# Side-chain swaps in a nanobody against a DUF2087 protein

This site asks a binder to cover hydrophobic side chains while satisfying the charged ones crowded around them. The target, a DUF2087 domain-containing protein from Streptomycetaceae, presents helices on which leucine, alanine and phenylalanine lie among glutamates and arginines, with more arginines on the adjoining loops. Burying any of those charges without a polar partner carries a cost.

Target sequence: MSENAATGPRAVTALFPRGRLTAIPRKTARREQVLVHLSETLFERDRDYSEREVNEALLTVHDDFSALRRHLVIGGHLSRTRDGSSYRRGK

Starting nanobody (VHH, 121 residues): QVQLVESGGGLVQAGGSLRLSCAASGFTVSSNSLHWYRQAPGKEREWVAAILGSGSRTHYADSVKGRFTISRDNAKNTVYLQMNSLKPEDTAVYYCNVHIFLSPDDVESYWGQGTQVTVSS

Predicted structure:
Amino acid sequence: MSENAATGPRAVTALFPRGRLTAIPRKTARREQVLVHLSETLFERDRDYSEREVNEALLTVHDDFSALRRHLVIGGHLSRTRDGSSYRRGK
Amino acid sequence: QVQLVESGGGLVQAGGSLRLSCAASGFTVSSNSLHWYRQAPGKEREWVAAILGSGSRTHYADSVKGRFTISRDNAKNTVYLQMNSLKPEDTAVYYCNVHIFLSPDDVESYWGQGTQVTVSS
């Protein structure tokens, strides 16, 4: 029984048919895998990003970049200043 | 006015190479993320590669990783897609695409007219 062998980057990329995320996963564990993957592939550590730069990067993989951004912040993968003027990798 | 014009498509044998160009006007390629998409007959348009405006990071679809390289020449305001080790499955119309943010949440999307790539076996 190995239906959940999707623990590596290769397994999570199966969620990107035709190179884009079709839907944000509803299951928390699968969604966390996506958020980790996006943070590692789209954002460098020790670098600040504006909200526009964050949205620009997320739009490459999904149309609802605002939802992805909210998940990334809530999950601690990105941190932001109180006024939202600057984002960076959190973990 | 924003325009994207693709060129460099053509007929090539499997295993061959082509370089596509996307000449941009009305914005600068150095500060915006540009993408290549492709669409084969009877199929949905699929994303191929991106070069992000910030940090100049590149990202590729699994099907082309290691064979295709996206790059830009800021002096010519042009983005390139170098396609090596071409396969018949790469046959498609290739489109250049940019998303221009007017504000953090206000995005305009622009597409070129496409350039045909045909890979014969």
């Amino acid at each position: 029984m190995s239906e959940n062998a999707a623990t590596g980057p290769r397994a999570v990329t199966a969620l990107f048919p035709r190179g884009r995320l079709t839907a944000i996963p509803r299951k928390t564990a699968r969604r966390e895998q996506v958020l980790v993957h996006l943070s590692e592939t789209l954002f460098e550590r020790d670098r600040d990003y504006s909200e526009r730069e964050v949205n620009e990067a997320l739009l490459t993989v999904h149309d609802d970049f605002s939802a992805l951004r909210r998940h990334l912040v809530i999950g601690g993968h990105l941190s932001r200043t109180r006024d939202g003027s600057s984002y960076r990798r959190g973990k | 006015q924003v325009q994207l014009v693709e060129s460099g498509g053509g007929l090539v044998q499997a295993g061959g190479s082509l370089r596509l160009s996307c000449a941009a006007s009305g914005f600068t390629v150095s500060s915006n993320s540009l993408h290549w998409y492709r669409q084969a007959p009877g199929k949905e348009r699929e994303w191929v590669a991106a070069i992000l405006g910030s940090g100049s990071r590149t990202h590729y679809a699994d099907s082309v990783k290691g064979r295709f390289t996206i790059s830009r020449d800021n002096a010519k305001n042009t983005v390139y897609l170098q396609m090596n080790s071409l396969k018949p499955e790469d046959t498609a119309v290739y489109y250049c695409n940019v998303h221009i943010f007017l504000s953090p949440d206000d995005v305009e999307s622009y597409w070129g007219q496409g350039t045909q790539v045909t890979v014969s076996s």

All structures and effects on binding here are a prediction model's presumably reasonable guesses, not measurements. Numbering is sequential along each chain, without an antibody scheme, and residues belong to the binder unless assigned to the target. Each design is made from, and compared with, the best so far, called the parent sequence.

## Asp106Thr

Asp106, in CDR3, has no lasting contact with the target. Probably, Asp106Thr leaves the nanobody binding more tightly, and the swap is carried forward.

Thr106 finds no partner either, but Leu52 and the Gly53 backbone now engage target Glu56, and Asp105 hydrogen-bonds to target Ser66, while Arg57 leaves target Glu44. The benefit seems indirect, perhaps arising from loop shape or reduced negative charge.

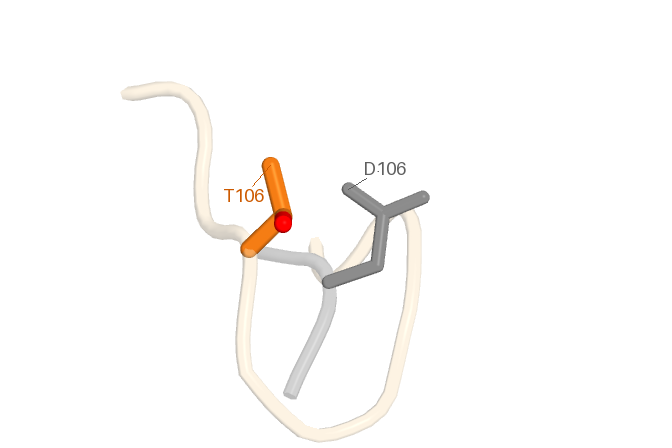
Asp106Thr, with the old side chain gray and the new one orange; target residues, blue in close-ups, are too distant to appear here. In every panel, a dashed line is a polar contact in that particular model; only those that persist from model to model count as bonds in the text.

## Ser54Arg + Val107Ile

Ser54 in CDR2 lies against target Glu53 and hydrogen-bonds to target Glu56, while Val107 in CDR3 covers target Leu59 and Phe65. The predicted effect of Ser54Arg + Val107Ile on binding: strongly unfavorable.

No reliable bound arrangement emerges. Both swaps add bulk at the interface, but this design cannot separate their effects.

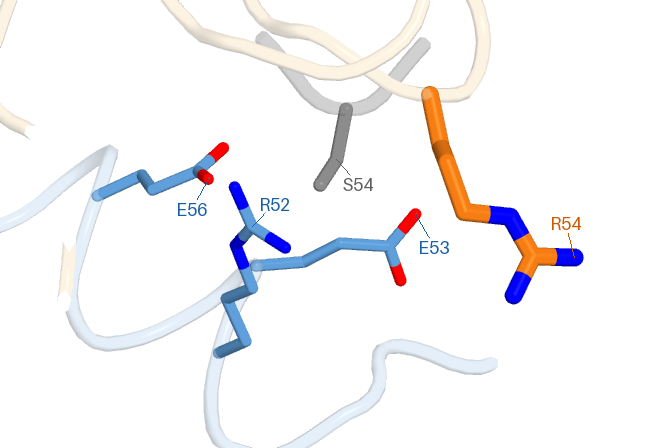
Ser54Arg beside target Arg52, Glu53 and Glu56.

## Gly53Lys + His59Glu

In CDR2, the Gly53 backbone hydrogen-bonds to target Glu56, and His59 rests on target Leu42. Swapping in Gly53Lys + His59Glu is expected to make a far weaker binder.

The nanobody cannot be placed with confidence. Lysine might seem to suit the nearby glutamates, but it may not fit where glycine does, and a carboxylate is a poor neighbor for leucine. Either could be responsible.

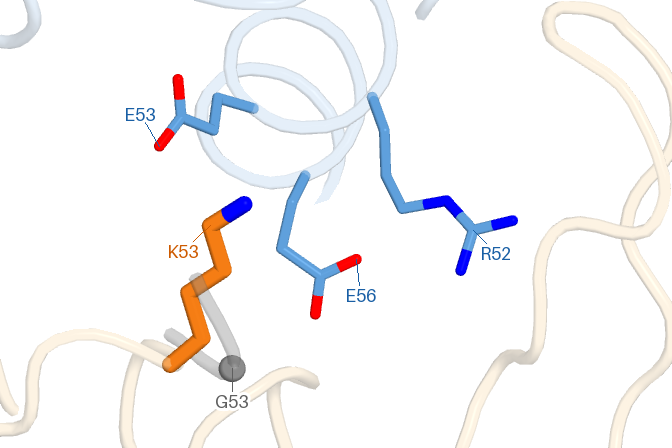
Gly53Lys with target Arg52, Glu53 and Glu56.

## Gly53Phe + Pro104Ser

Gly53, bonded to target Glu56, gains an aromatic ring, and serine replaces CDR3's Pro104, which grazes target Glu51, Asn55 and Phe65. The mutant should bind far less avidly than the parent sequence.

Its position on the target is uncertain. Glycine permits unusual backbone angles and proline restricts them, so either loop may lose its shape.

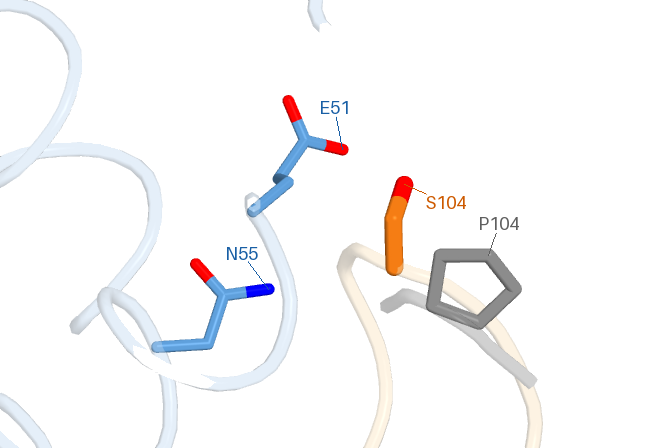
Pro104Ser near target Glu51 and Asn55.

## His59Met

His59, against target Leu42, becomes a flexible, nonpolar methionine. This probably leaves the nanobody binding less tightly.

Met59 reaches target Leu42 and Val61, and other CDR2 residues gain contacts nearby. However, framework Glu44, Glu46 and Trp47 all lose contacts with target Arg18, including a bond between backbones. The local gain may come at the expense of the framework's hold.

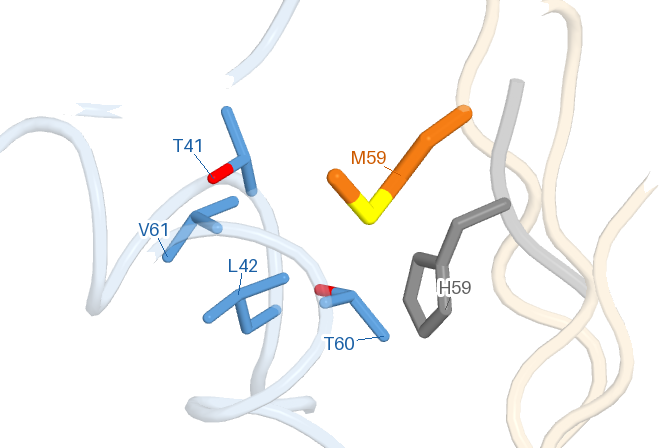
His59Met among target Thr41, Leu42, Thr60 and Val61.

## Ser31Leu + Val107Met

Ser31 in CDR1 bonds through its backbone to target Arg52, and Val107 sits on target Leu59 and Phe65. The forecast for this pair against the target: highly unfavorable.

No convincing complex is found. Larger nonpolar side chains might crowd either site, but there are no dependable contacts to show which.

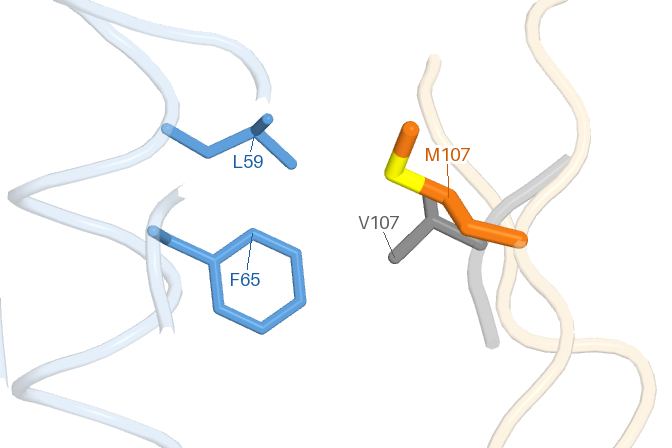
Val107Met, overlaid on the parent sequence's pose, with target Leu59 and Phe65.

## Gly53Leu

Gly53 changes alone, at the point where its backbone bonds to target Glu56. Swapping in leucine is predicted to give a weaker binder.

Leu53 touches target Glu53 and Glu56, and Ser54 bonds to target Arg47. Yet the backbone bond at 53 disappears, Leu52 leaves target Glu56, and Trp47 leaves target Arg20. A side chain here plausibly disturbs how CDR2 sits on the helix.

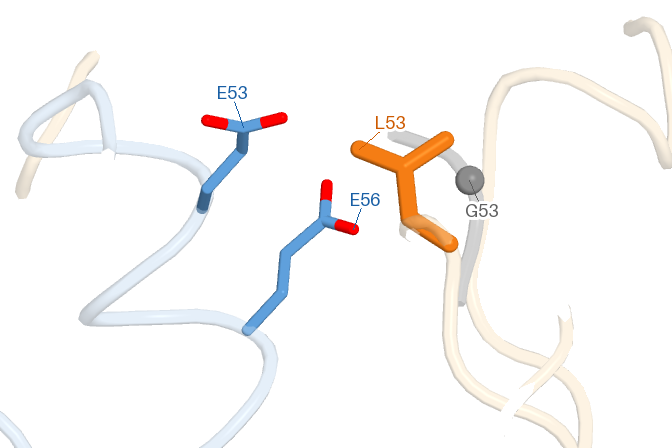
Gly53Leu next to target Glu53 and Glu56.

## Leu52Ala

Leu52 in CDR2 lies across target Glu56 and Ala57. The Leu52Ala mutant should bind much less avidly than the parent sequence.

The prediction settles on no clear binding mode. A methyl group is probably too short to fill the space that leucine occupies against the helix.

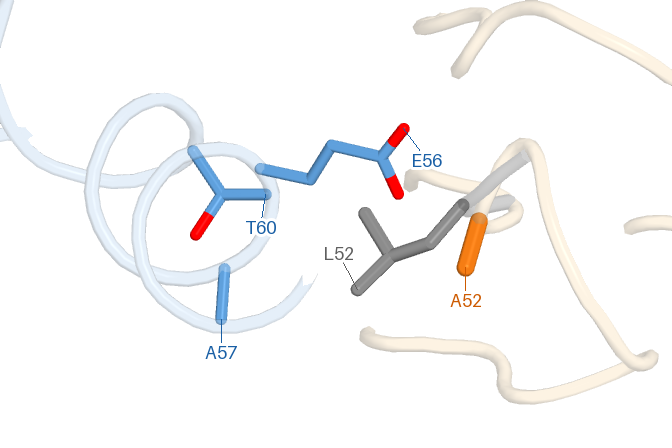
Leu52Ala, superimposed on the parent sequence's pose, with target Glu56, Ala57 and Thr60.

## Arg57Leu

Arg57 in CDR2 hydrogen-bonds to the backbone of target Leu42 and leans on target Tyr49 and Arg47, despite the latter's like charge. In all likelihood, Arg57Leu leaves the nanobody binding far less tightly.

No trustworthy pose remains. Leucine removes the repulsion, but arginine's reach and hydrogen bonding appear to be worth much more.

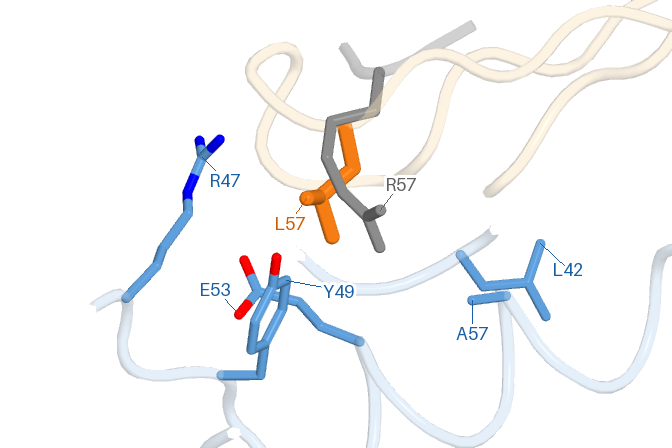
Arg57Leu with target Leu42, Arg47, Tyr49, Glu53 and Ala57.

## Ser33Asp + Pro104Asn

Ser33 in CDR1 only brushes target Glu56, as Pro104 does target Glu51, Asn55 and Phe65. The computed verdict on Ser33Asp + Pro104Asn: very unfavorable.

The bound geometry is unresolved. Aspartate may repel target Glu56, and losing proline may loosen CDR3, though neither explanation is tested separately.

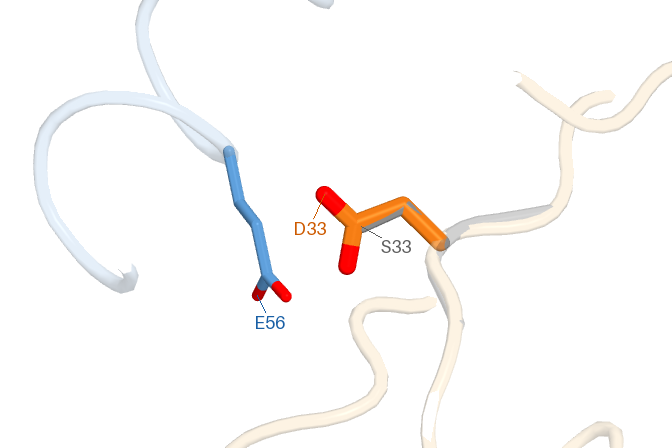
Ser33Asp, placed on the parent sequence's pose, beside target Glu56.

## Gly53Ala + Ser54Arg

These CDR2 neighbors both hydrogen-bond to target Glu56, and Ser54 also meets target Glu53. Swapping in Gly53Ala + Ser54Arg is expected to leave a much weaker binder.

There is no credible interface to inspect. Even a methyl at 53 may distort this closely fitted turn, although arginine could contribute in combination.

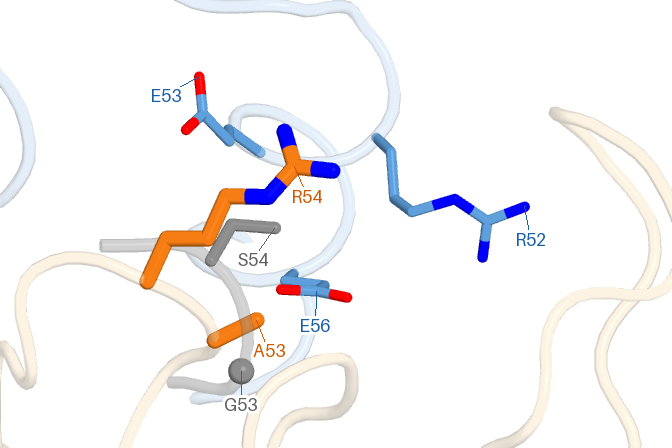
Gly53Ala + Ser54Arg facing target Arg52, Glu53 and Glu56.

## Ser31Gly + Ser33Gln

In CDR1, the Ser31 backbone bonds to target Arg52, and Ser33 lightly touches target Glu56. The double mutant should bind less avidly than the parent sequence.

Gly31 keeps its bond and Gln33 adds one to the backbone of target Glu56, but Trp47 loses contact with target Arg20. Extra flexibility at 31 or extra length at 33 could outweigh the new bond.

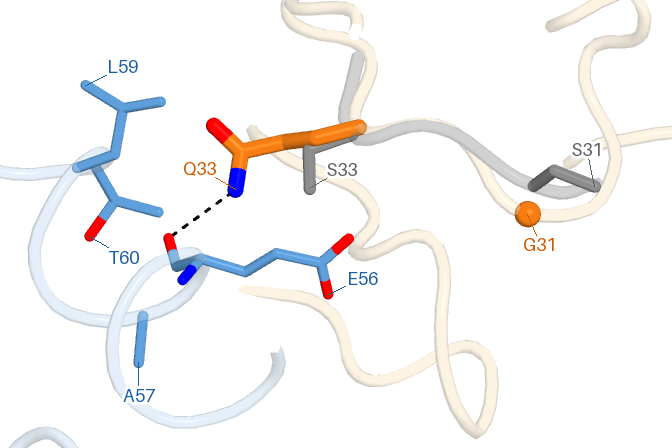
Ser31Gly + Ser33Gln with target Glu56, Ala57, Leu59 and Thr60.

## Val107Thr

Val107, on target Leu59 and Phe65, trades a methyl for a hydroxyl. Probably, Val107Thr leaves the nanobody binding more tightly, and it joins Asp106Thr in the parent sequence.

Thr107 retains only target Phe65, and Asp105 loses its bond to target Ser66, so the contacts do not explain the gain. Threonine may suit a partly exposed position while preserving valine's branched shape.

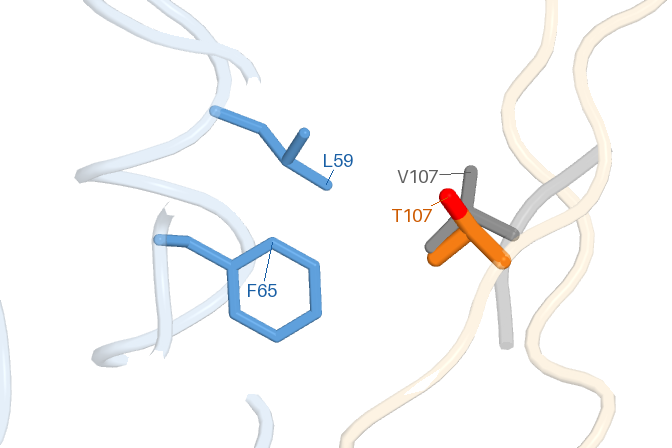
Val107Thr beside target Leu59 and Phe65.

## Leu52Tyr

Leu52, resting on target Glu56 and Ala57, becomes a larger aromatic residue. The modelled effect of Leu52Tyr on binding: strongly unfavorable.

Tyr52 touches the same residues, so contacts alone offer no explanation. Taken with the alanine result, this suggests a space matched to leucine's size and shape.

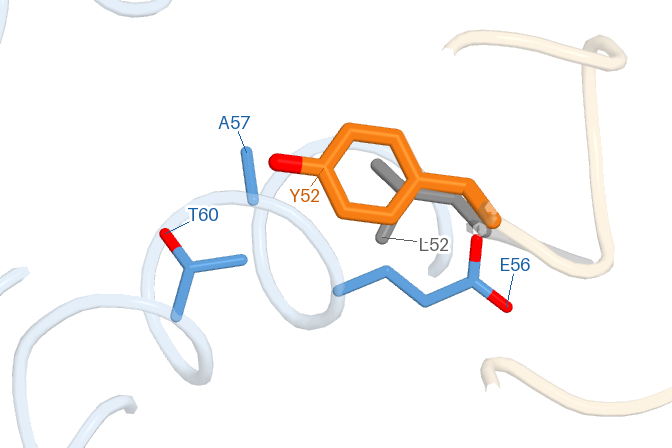
Leu52Tyr against target Glu56, Ala57 and Thr60.

## His35Lys + Phe101Val

His35 in CDR1 meets target Thr60, while Phe101 in CDR3 nestles among target Arg52, Asn55, Glu56, Leu59 and Phe65. Swapping in His35Lys + Phe101Val is predicted to yield a far weaker binder.

The complex is no longer well defined. Valine probably cannot span the ring's footprint, and lysine may bury an unpaired charge; their shares of the loss are unknown.

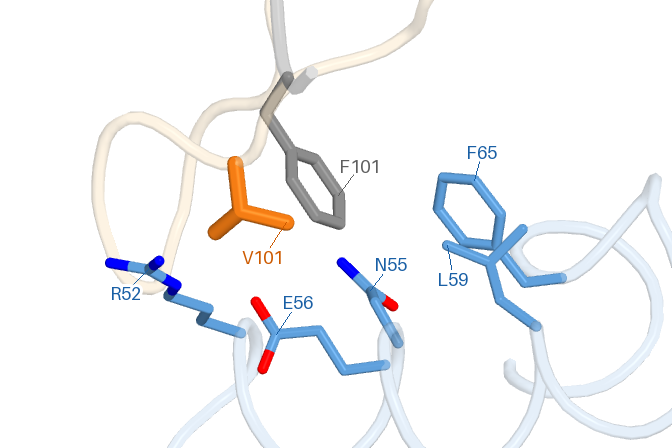
Phe101Val amid target Arg52, Asn55, Glu56, Leu59 and Phe65.

## Ser54Arg

Ser54, which contacts target Glu53 and bonds through its backbone to target Glu56, now changes alone. The Ser54Arg mutant should bind about as well as the parent sequence, and the swap is not kept.

Arg54 merely skims both glutamates, while Arg57 gains contact with target Arg47. Charge attraction may offset the lost bond. This tolerance points toward Val107Ile and Gly53Ala in the earlier pairs, although the parent sequence has since changed.

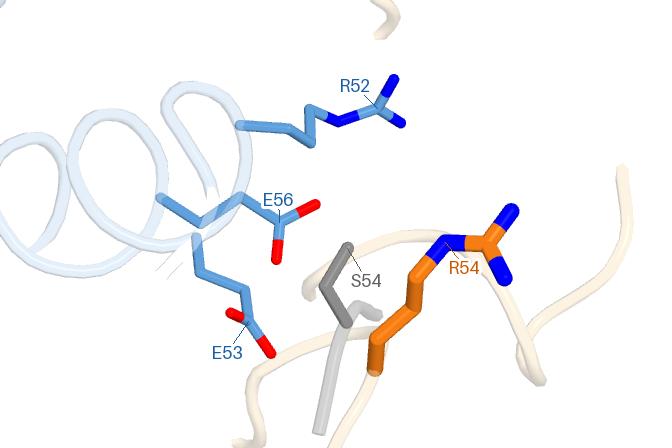
Ser54Arg near target Arg52, Glu53 and Glu56.

## Gly53Val + Thr106Arg

Gly53 bonds to target Glu56, and Thr106 lies just within reach of target Phe65. Together, these swaps probably leave the nanobody binding less tightly.

Val53 keeps the backbone bond and presses against target Glu56, but Ser54 loses its own backbone bond to that residue. Arg106 stays peripheral. Crowding at 53 would fit the earlier designs, though it is not isolated here.

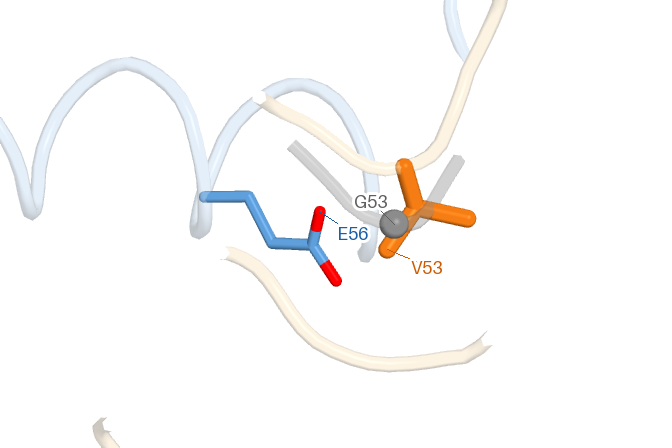
Gly53Val next to target Glu56.

## Gly55Ser + His99Tyr

Gly55 in CDR2 makes only glancing contact with target Arg47 and Glu53, and His99 in CDR3 rests on target Leu59. The predicted effect of Gly55Ser + His99Tyr on binding: favorable. Both swaps are kept.

Ser55 now sits against target Glu53, and Tyr99 stays on target Leu59. Serine may fill a small gap, and the larger ring may cover the leucine better, but neither can be credited alone.

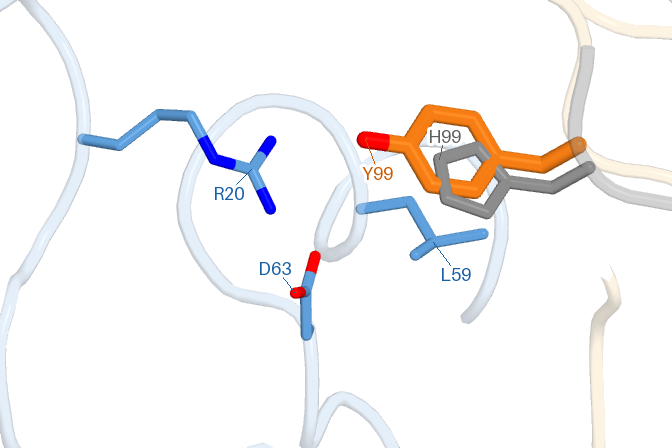
His99Tyr with target Arg20, Leu59 and Asp63.

## Gly55Ser + His99Tyr + Asp106Thr + Val107Thr

The best design carries these four swaps. It is predicted to bind far better than the starting nanobody, with moderate confidence in the modelled interface.

Final sequence: QVQLVESGGGLVQAGGSLRLSCAASGFTVSSNSLHWYRQAPGKEREWVAAILGSSSRTHYADSVKGRFTISRDNAKNTVYLQMNSLKPEDTAVYYCNVYIFLSPDTTESYWGQGTQVTVSS

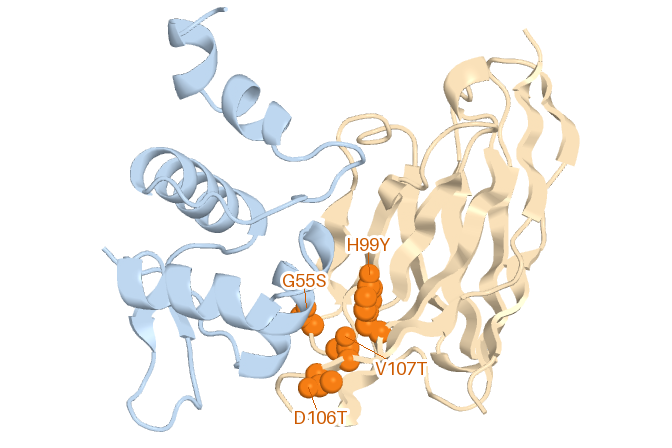
The final complex, with the target pale blue, the binder pale orange and the changed side chains as orange spheres.

## What this target wants from a binder

The predictions favor a closely fitted CDR2 over target Glu56 and Ala57: leucine at 52, glycine at 53, and arginine at 57 reaching the backbone of target Leu42. Ser33 and Ser54 supply hydrogen bonds to target Glu56, though position 54 tolerates arginine.

Around target Leu59 and Phe65, the favored design places aromatic rings at 99 and 101 and a compact threonine at 107, with threonine also preferred to aspartate at 106. Asp105 forms a salt bridge with target Arg69. The framework takes part too, with Tyr37, Glu44, Glu46 and Trp47 holding the loop that carries target Arg18 and Arg20.

The predictions argue against shrinking or enlarging Leu52, adding a side chain at 53, or making 57 or 59 nonpolar. Warnings against bulk at 107, acid at 33, and replacing Phe101 or Pro104 rest only on paired swaps. Added contacts are a poor guide by themselves, since several designs gain them locally, lose others elsewhere, and are predicted to bind less well.